The target is a GNAT family N-acetyltransferase from Sphingomonadales, and the sequence used may be one domain of it.

Target sequence: MIPVVTTARLRLRPHTPDDIDAATAMWADRTVTRFTGGRAFTREESWARLLRYTGTWDWFGYGFWAVEEIESGSYVGQLGLGEFARDTVPPLPLVPEVGWSFVAAAHGRGFASEGVRAALAWADANVAADRTMCLIDPANTASIRVAQRCGFAAVDPVVYKTTPSLRFERMRGASAASAG

The binder is a minibinder of 64 residues, and the run began from this design.

Starting binder: MSELEKAFLNWYRDEVGSEELAREFERALDSGDAVPERPMKKLSPSQRIWARAAFEAIRKEKAQ

Predicted starting complex, target first:
Amino acid sequence: MIPVVTTARLRLRPHTPDDIDAATAMWADRTVTRFTGGRAFTREESWARLLRYTGTWDWFGYGFWAVEEIESGSYVGQLGLGEFARDTVPPLPLVPEVGWSFVAAAHGRGFASEGVRAALAWADANVAADRTMCLIDPANTASIRVAQRCGFAAVDPVVYKTTPSLRFERMRGASAASAG
Amino acid sequence: MSELEKAFLNWYRDEVGSEELAREFERALDSGDAVPERPMKKLSPSQRIWARAAFEAIRKEKAQ
């Protein structure tokens, strides 16, 4: 069963087919996809992505959650741990990859840090991996800040296909509370 | 030349379009020198962040 994780403002819950309209709207917004390929996704591509999330949970015991704002009940994004088999240079270690995407209206509200911190706390208790990683476009300063606030530290970078990417790692149990 | 070094130099050539400046990186890496600032100045601030990290990773590989 996919777990539910609750924070002060967010509910990380399983994706369901009912999420397709909200997810399609989010991934059609180029401000959201700016650093994940730079183009709007079609409904068909969004559907395939939602189905992949279910398969990830089944195979690995971790995956991506739908993120719901508790107060409004609105879908505000998605986040979690994944296995993407990315073609990078150099090759990535076999380490769960953390990712997050939020609707534009949810930006600047601290939701990403709040949600990712909660997902990492869950992973520390439930996932056997000693560390996690994330890949972040060097121009994506907001996501770099989220990673740093959640206890990720810079490590050697990669090229994903032809695109430069920073890489960050976090050891199990690393504190995210060191915000200055 | 490692795959990261090839990818770095090819990225720079494509992004900046200067074989001469790309060779400045290559010479510095071959000599174990610090990152050259002239080719760095052609990059945006975010590109410089990545390029410094890549250069240092390659330099560490070559020092082994």

Both the structures and the effects described here come from computation, not from measurement, and real binding may turn out differently.

## A53V

The first mutant carried a single edit in helix 4 of the binder, A53V. It was predicted to bind far more weakly than the starting design, which therefore stayed the current lead. In that design, A53 sat against the target's P157, a loop residue. With V53 the model no longer settled on a trustworthy placement for the binder, so there were no new contacts to read. Valine is bulkier than alanine, and the likely reason is that this spot had little room to spare.

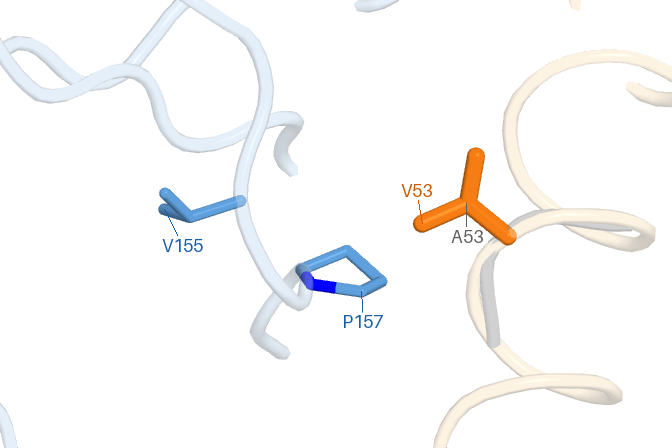
The A53V edit laid onto the earlier design's pose, with the old side chain in gray, the new one in orange and the target's V155 and P157 in blue. Each close-up shows one of several predicted models, with close polar atoms joined by dashes; some don't hold up in repeat predictions, and the text doesn't count them.

## W50I

The next mutant changed W50, also in helix 4, to isoleucine. The predicted effect was strongly negative, and the edit was dropped. W50 had a broad footprint on the target: it lay against P138, P157, V159, P164, S165 and L166, and its side chain hydrogen-bonded to the backbone of V158 and S165. I50 left the model without a dependable pose. Isoleucine is greasy but smaller, and it has no side-chain group that can hydrogen-bond, which probably cost the design both parts of tryptophan's role.

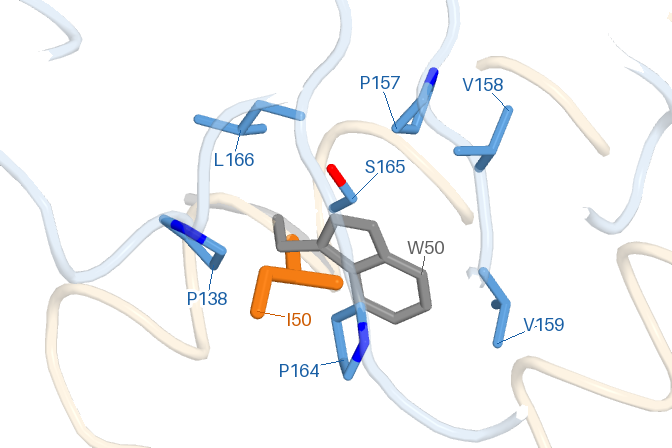
The W50I edit laid onto the earlier design's pose, with the target's P138, P157, V158, V159, P164, S165 and L166.

## Q47F

Here the edit was Q47F, in helix 4. Predicted affinity increased, and the mutant became the current lead. Q47 had made no lasting contact with the target, whereas F47 lay against P138 and P164. There was a price nearby: the binder's S46 lost its firm contacts with P138 and A139, and I49 let go of L166. A plausible reading is that a large aromatic ring suited this proline-lined surface better than a polar side chain that had been doing nothing there, and that this outweighed the losses.

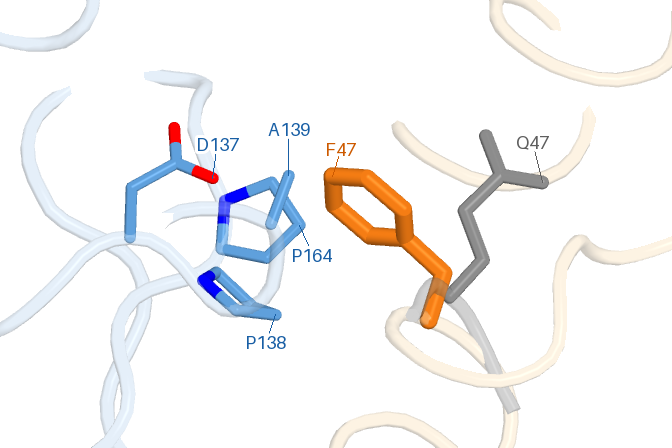
A close-up of the Q47F edit, with the target's D137, P138, A139 and P164.

## A54Q

This mutant, built on the F47 design, carried A54Q in helix 4. Computed binding went down by a wide margin, so the current lead was unchanged. A54 had only grazed the target's P157. Once glutamine replaced it, the prediction gave no reliable pose, and the contacts of Q54 can't be described. Glutamine is both longer and more polar than alanine, so it may have been a poor fit for a site at the edge of a close contact.

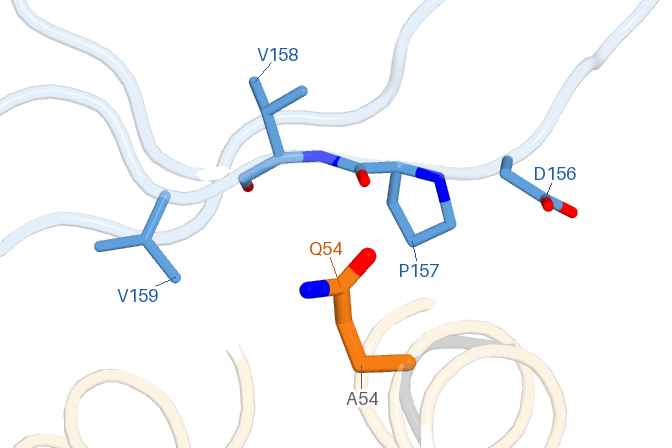
The A54Q edit laid onto the earlier design's pose, with the target's D156, P157, V158 and V159.

## W50V

Position 50 was changed again, this time to valine. W50V was predicted to be harmful, though less drastically than W50I, and it was not kept. This time the pose held, so the change could be followed. V50 still touched P138, P164, S165 and L166, but it gave up P157, V159 and the hydrogen bonds to the target's backbone. F47 also lost P164. In partial exchange, the binder's A7 reached V89, W11 reached T163 and S46 met P138. Valine's small, nonpolar side chain probably could not cover the ground that tryptophan had covered.

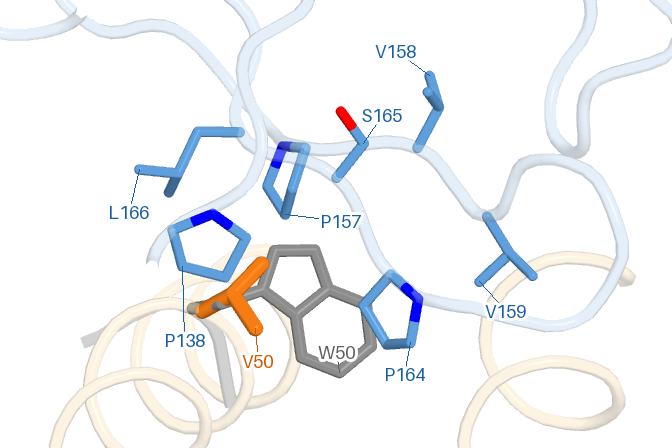
A close-up of the W50V edit, with the target's P138, P157, V158, V159, P164, S165 and L166.

## E3I

The edit in this mutant was E3I, near the start of helix 1. It was predicted to bind much more weakly, and the current lead stood. That outcome is not what the contacts would suggest. E3 had merely brushed the target's V89, while I3 rested firmly against it, a greasy side chain on a greasy partner. The local contact improved and the design did not, and nothing in the listed contacts explains why.

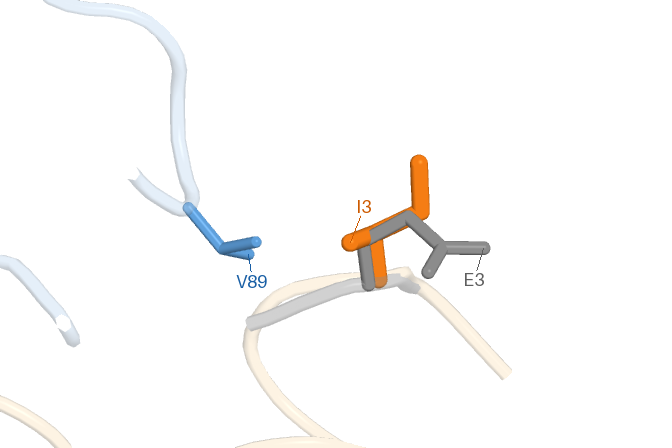
A close-up of the E3I edit, with the target's V89.

## W50N

W50N put a small polar side chain where the tryptophan had been. The edit was predicted to be severely harmful, and it went no further. The lead's W50 combined a wide nonpolar contact, over P138, P157, V159, P164 and L166 among others, with hydrogen bonds to the backbone of V158 and S165. N50 yielded no pose worth trusting. Asparagine can hydrogen-bond, but it is far smaller than tryptophan and is not greasy, so polarity alone was probably no substitute at this site.

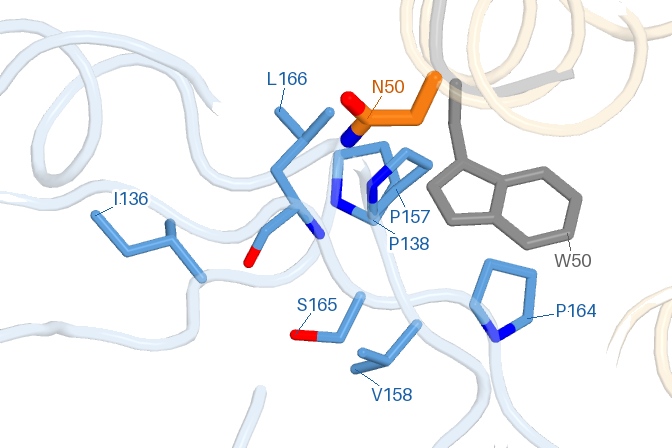
The W50N edit laid onto the earlier design's pose, with the target's I136, P138, P157, V158, P164, S165 and L166.

## W11F, A53V, A54M and K60E

Four edits came together in this mutant: W11F in helix 1, and A53V, A54M and K60E in helix 4. Predicted affinity decreased sharply, and none of them was carried forward. In the current lead, W11 lay against P164, A53 against P157, and A54 skimmed P157, while K60 formed a salt bridge with the target's D156. The mutant gave no confident placement at all. K60E would set a negative charge opposite a negative one, and A53V had already looked poor alone, but the share of each edit can't be separated here.

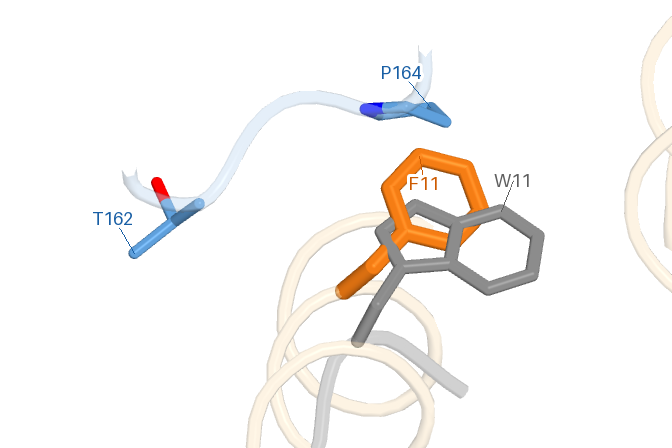
A close-up of the W11F edit, with the target's T162 and P164.

## S46I

This mutant had one edit, S46I, in helix 4. The predicted effect was strongly negative, and the current lead remained in place. S46 had made only light contact with P138, A139 and T141 of the target. I46 pressed properly against P138 and A139, so on contacts alone it looked like a gain. One possibility is that the larger side chain crowded its surroundings, but the contacts themselves don't show it.

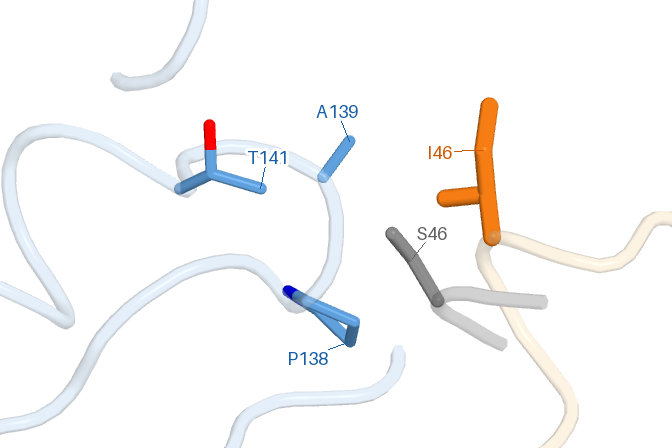
A close-up of the S46I edit, with the target's P138, A139 and T141.

## S46I, A53V, A54W and K60L

S46I returned here alongside A53V, A54W and K60L, all in helix 4. Together they were predicted to weaken binding greatly, and the current lead was kept. The residues replaced were S46, lightly touching P138, A139 and T141; A53, against P157; A54, at the fringe of P157; and K60, paired with D156. No dependable pose emerged. S46I and A53V had each fared badly alone, and K60L removed a charge, yet this mutant can't say which edit mattered most.

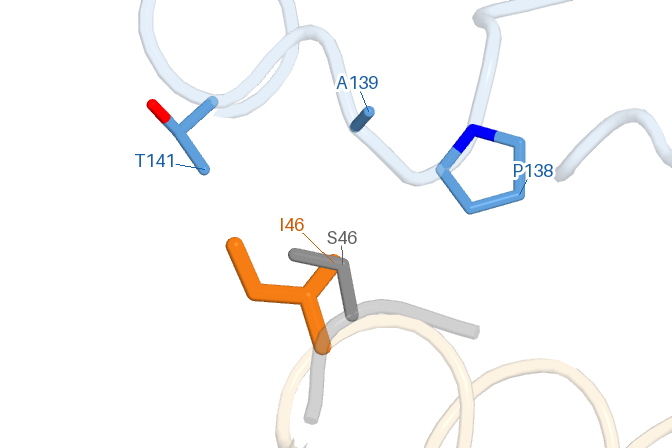
The S46I edit laid onto the earlier design's pose, with the target's P138, A139 and T141.

## K60R

In this mutant, K60 near the end of helix 4 became arginine. K60R was predicted to bind more tightly, and it became the current lead. The salt bridge with the target's D156 was there before and after, since both side chains are positively charged. The one other change was that S46 now sat firmly against P138. Keeping the charge fits the result, but the contacts give little sign of why arginine should do better than lysine.

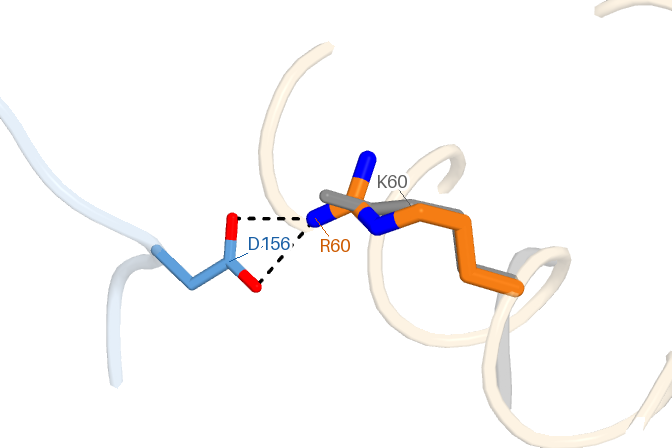
A close-up of the K60R edit, with the target's D156.

## A53T

A53T placed threonine at the helix 4 position that faces P157. Computed binding fell steeply, and the edit was discarded. T53 kept the contact with P157 that A53 had made, while S46 lost its hold on P138. Threonine, like valine, is larger than alanine, and both did badly alone at this position. The simplest inference is that the site tolerates little extra bulk.

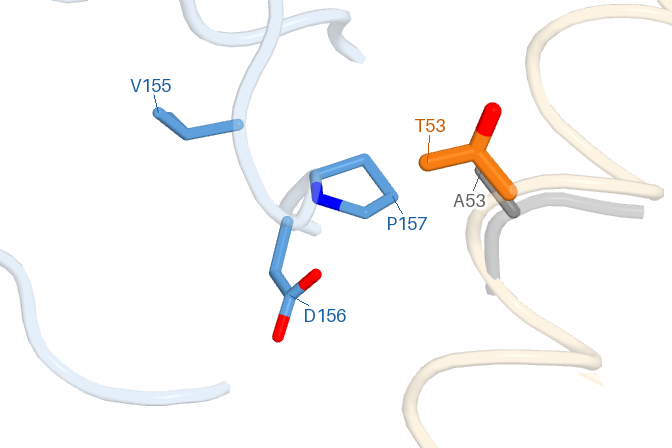
A close-up of the A53T edit, with the target's V155, D156 and P157.

## E26A

This edit, E26A, lay in helix 2, away from the contact surface. It was predicted to be harmless, with binding about the same, and the current lead was not replaced. Neither E26 nor A26 made any steady contact with the target. Removing a charged side chain that the target never met would be expected to matter little.

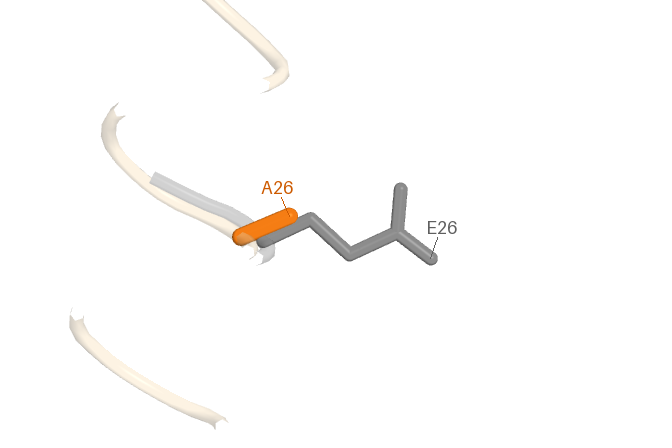
A close-up of the E26A edit, where no target residue is close enough to be drawn.

## E3A

Position 3 in helix 1 was revisited with alanine. E3A left predicted affinity essentially level, so the mutant did not displace the current lead. Like E3 before it, A3 only brushed the target's V89. Elsewhere, S46 lost its contact with P138. The glutamate's charge seems to have been doing little for binding, which would fit its slight contact with a nonpolar residue.

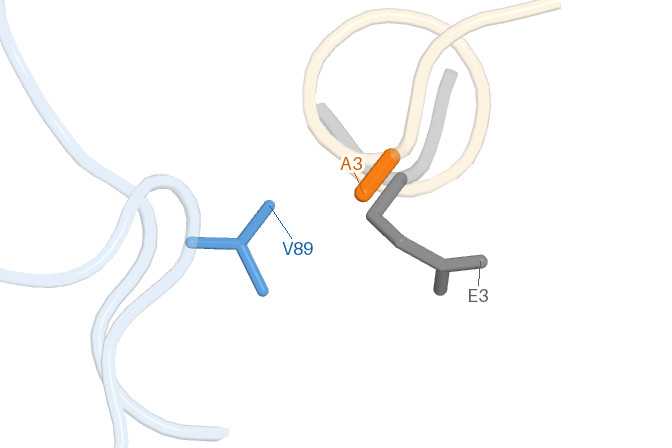
A close-up of the E3A edit, with the target's V89.

## S46A, W50F, A54S and R60Y

This mutant combined S46A, W50F, A54S and R60Y, all in helix 4. It was predicted to bind far more weakly, and the current lead held. The lead had S46 on P138, W50 across its wide patch with hydrogen bonds to the backbone of V158 and S165, A54 close to P157, and R60 in a salt bridge with D156. The model could not place the mutant with confidence. Phenylalanine is aromatic but has no hydrogen-bonding group, and tyrosine lacks arginine's positive charge. Either loss could have hurt, though the edits can't be told apart.

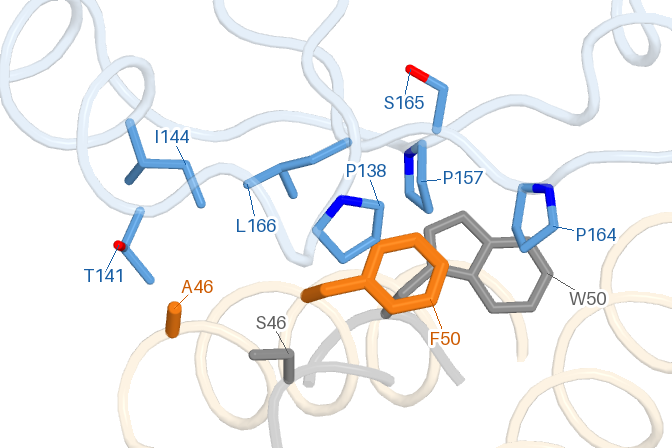
A close-up of the W50F and S46A edits, with the target's P138, T141, I144, P157, P164, S165 and L166.

## E3A, L4W, E26A and S46A

Four edits were made at once: E3A and L4W in helix 1, E26A in helix 2 and S46A in helix 4. Computed binding went up, and all four were carried into the new current lead. The clearest change was at position 4. L4 had touched V89 and P90, and W4 kept both while extending to P157 and V158. A7 also gained V89. A3 still only brushed V89, A26 touched nothing, and A46 held P138 as S46 had. The larger aromatic side chain at position 4 is a likely contributor, but L4W was never tried alone.

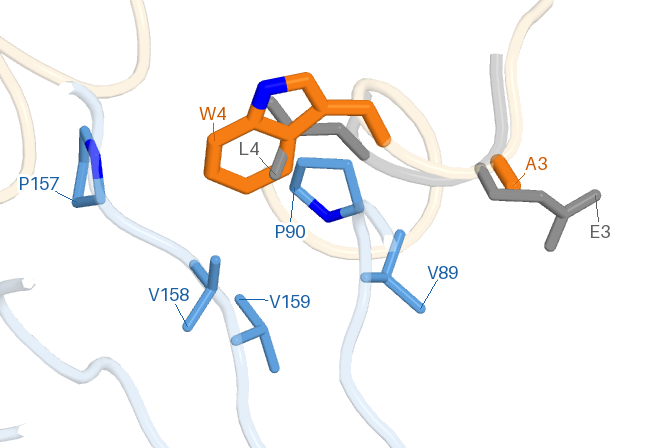
A close-up of the L4W and E3A edits, with the target's V89, P90, P157, V158 and V159.

## A7L, W11F, A46F and F47I

This mutant brought together A7L and W11F in helix 1 with A46F and F47I in helix 4. The set was predicted to be very harmful, and the current lead was retained. Many contacts survived: L7 still met V89 and V159, and F11 still met P164. F46 covered P138, A139 and T141, more than A46 had. W4 added V159, and I49 added L166. On the other side, I47 merely grazed P164 and no longer held P138, and W50 lost its hydrogen bond to the backbone of S165. Those losses may have counted for more than the added bulk, but no single edit can be blamed.

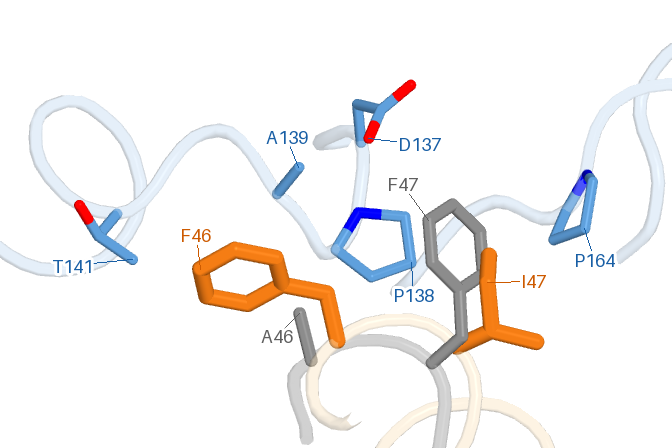
A close-up of the A46F and F47I edits, with the target's D137, P138, A139, T141 and P164.

## R60L

The edit here was R60L, near the end of helix 4. Predicted affinity dropped heavily, and the current lead was left as it was. R60 had formed a salt bridge with the target's D156. L60 has no charge with which to pair, and the model found no trustworthy pose for the mutant. Losing that charge is the probable cause, in keeping with the gain seen when one positive residue replaced another.

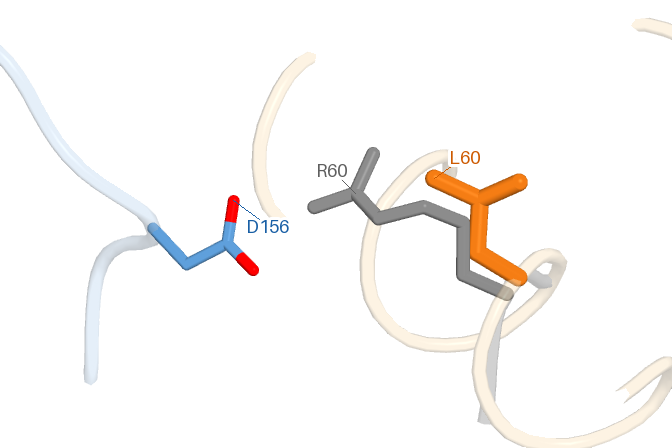
The R60L edit laid onto the earlier design's pose, with the target's D156.

## The final design

The best design of the run was the mutant that brought in L4W with E3A, E26A and S46A, on top of the earlier Q47F and K60R. It was predicted to bind far more tightly than the starting design, with a confidently modelled interface.

Final binder: MSAWEKAFLNWYRDEVGSEELAREFARALDSGDAVPERPMKKLSPAFRIWARAAFEAIRREKAQ

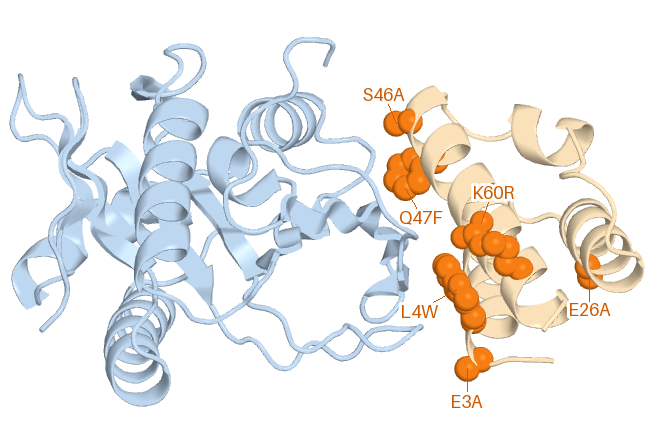
The whole final complex, with the target in pale blue, the binder in pale orange and the side chains that differ from the start as orange spheres.

## What this target wants from a binder

The predictions favor a binder that lays two helices over a mostly nonpolar, proline-rich surface. W50 is the center of it. Isoleucine, valine and asparagine each did worse there alone, so the site appears to want tryptophan's size together with its hydrogen bonding. An aromatic residue at 47, against P138 and P164, is also favored, and F47 earned that on its own. Tryptophan at 4, reaching V89, P90, P157 and V158, looks promising, though it was only tested in company.

Position 60 wants a positive charge facing D156. Arginine was predicted to beat lysine, and leucine did badly. Position 53 should stay alanine, as both valine and threonine were predicted to be costly beside P157. Glutamine at 54 is best avoided too, and nothing tried there improved on alanine. Position 46 seems to prefer a small residue: isoleucine did poorly alone, while alanine was part of the best design. At position 3, alanine was tolerated and isoleucine was not, despite its better contact with V89. That is a useful caution, because on this target an extra contact did not reliably mean stronger predicted binding.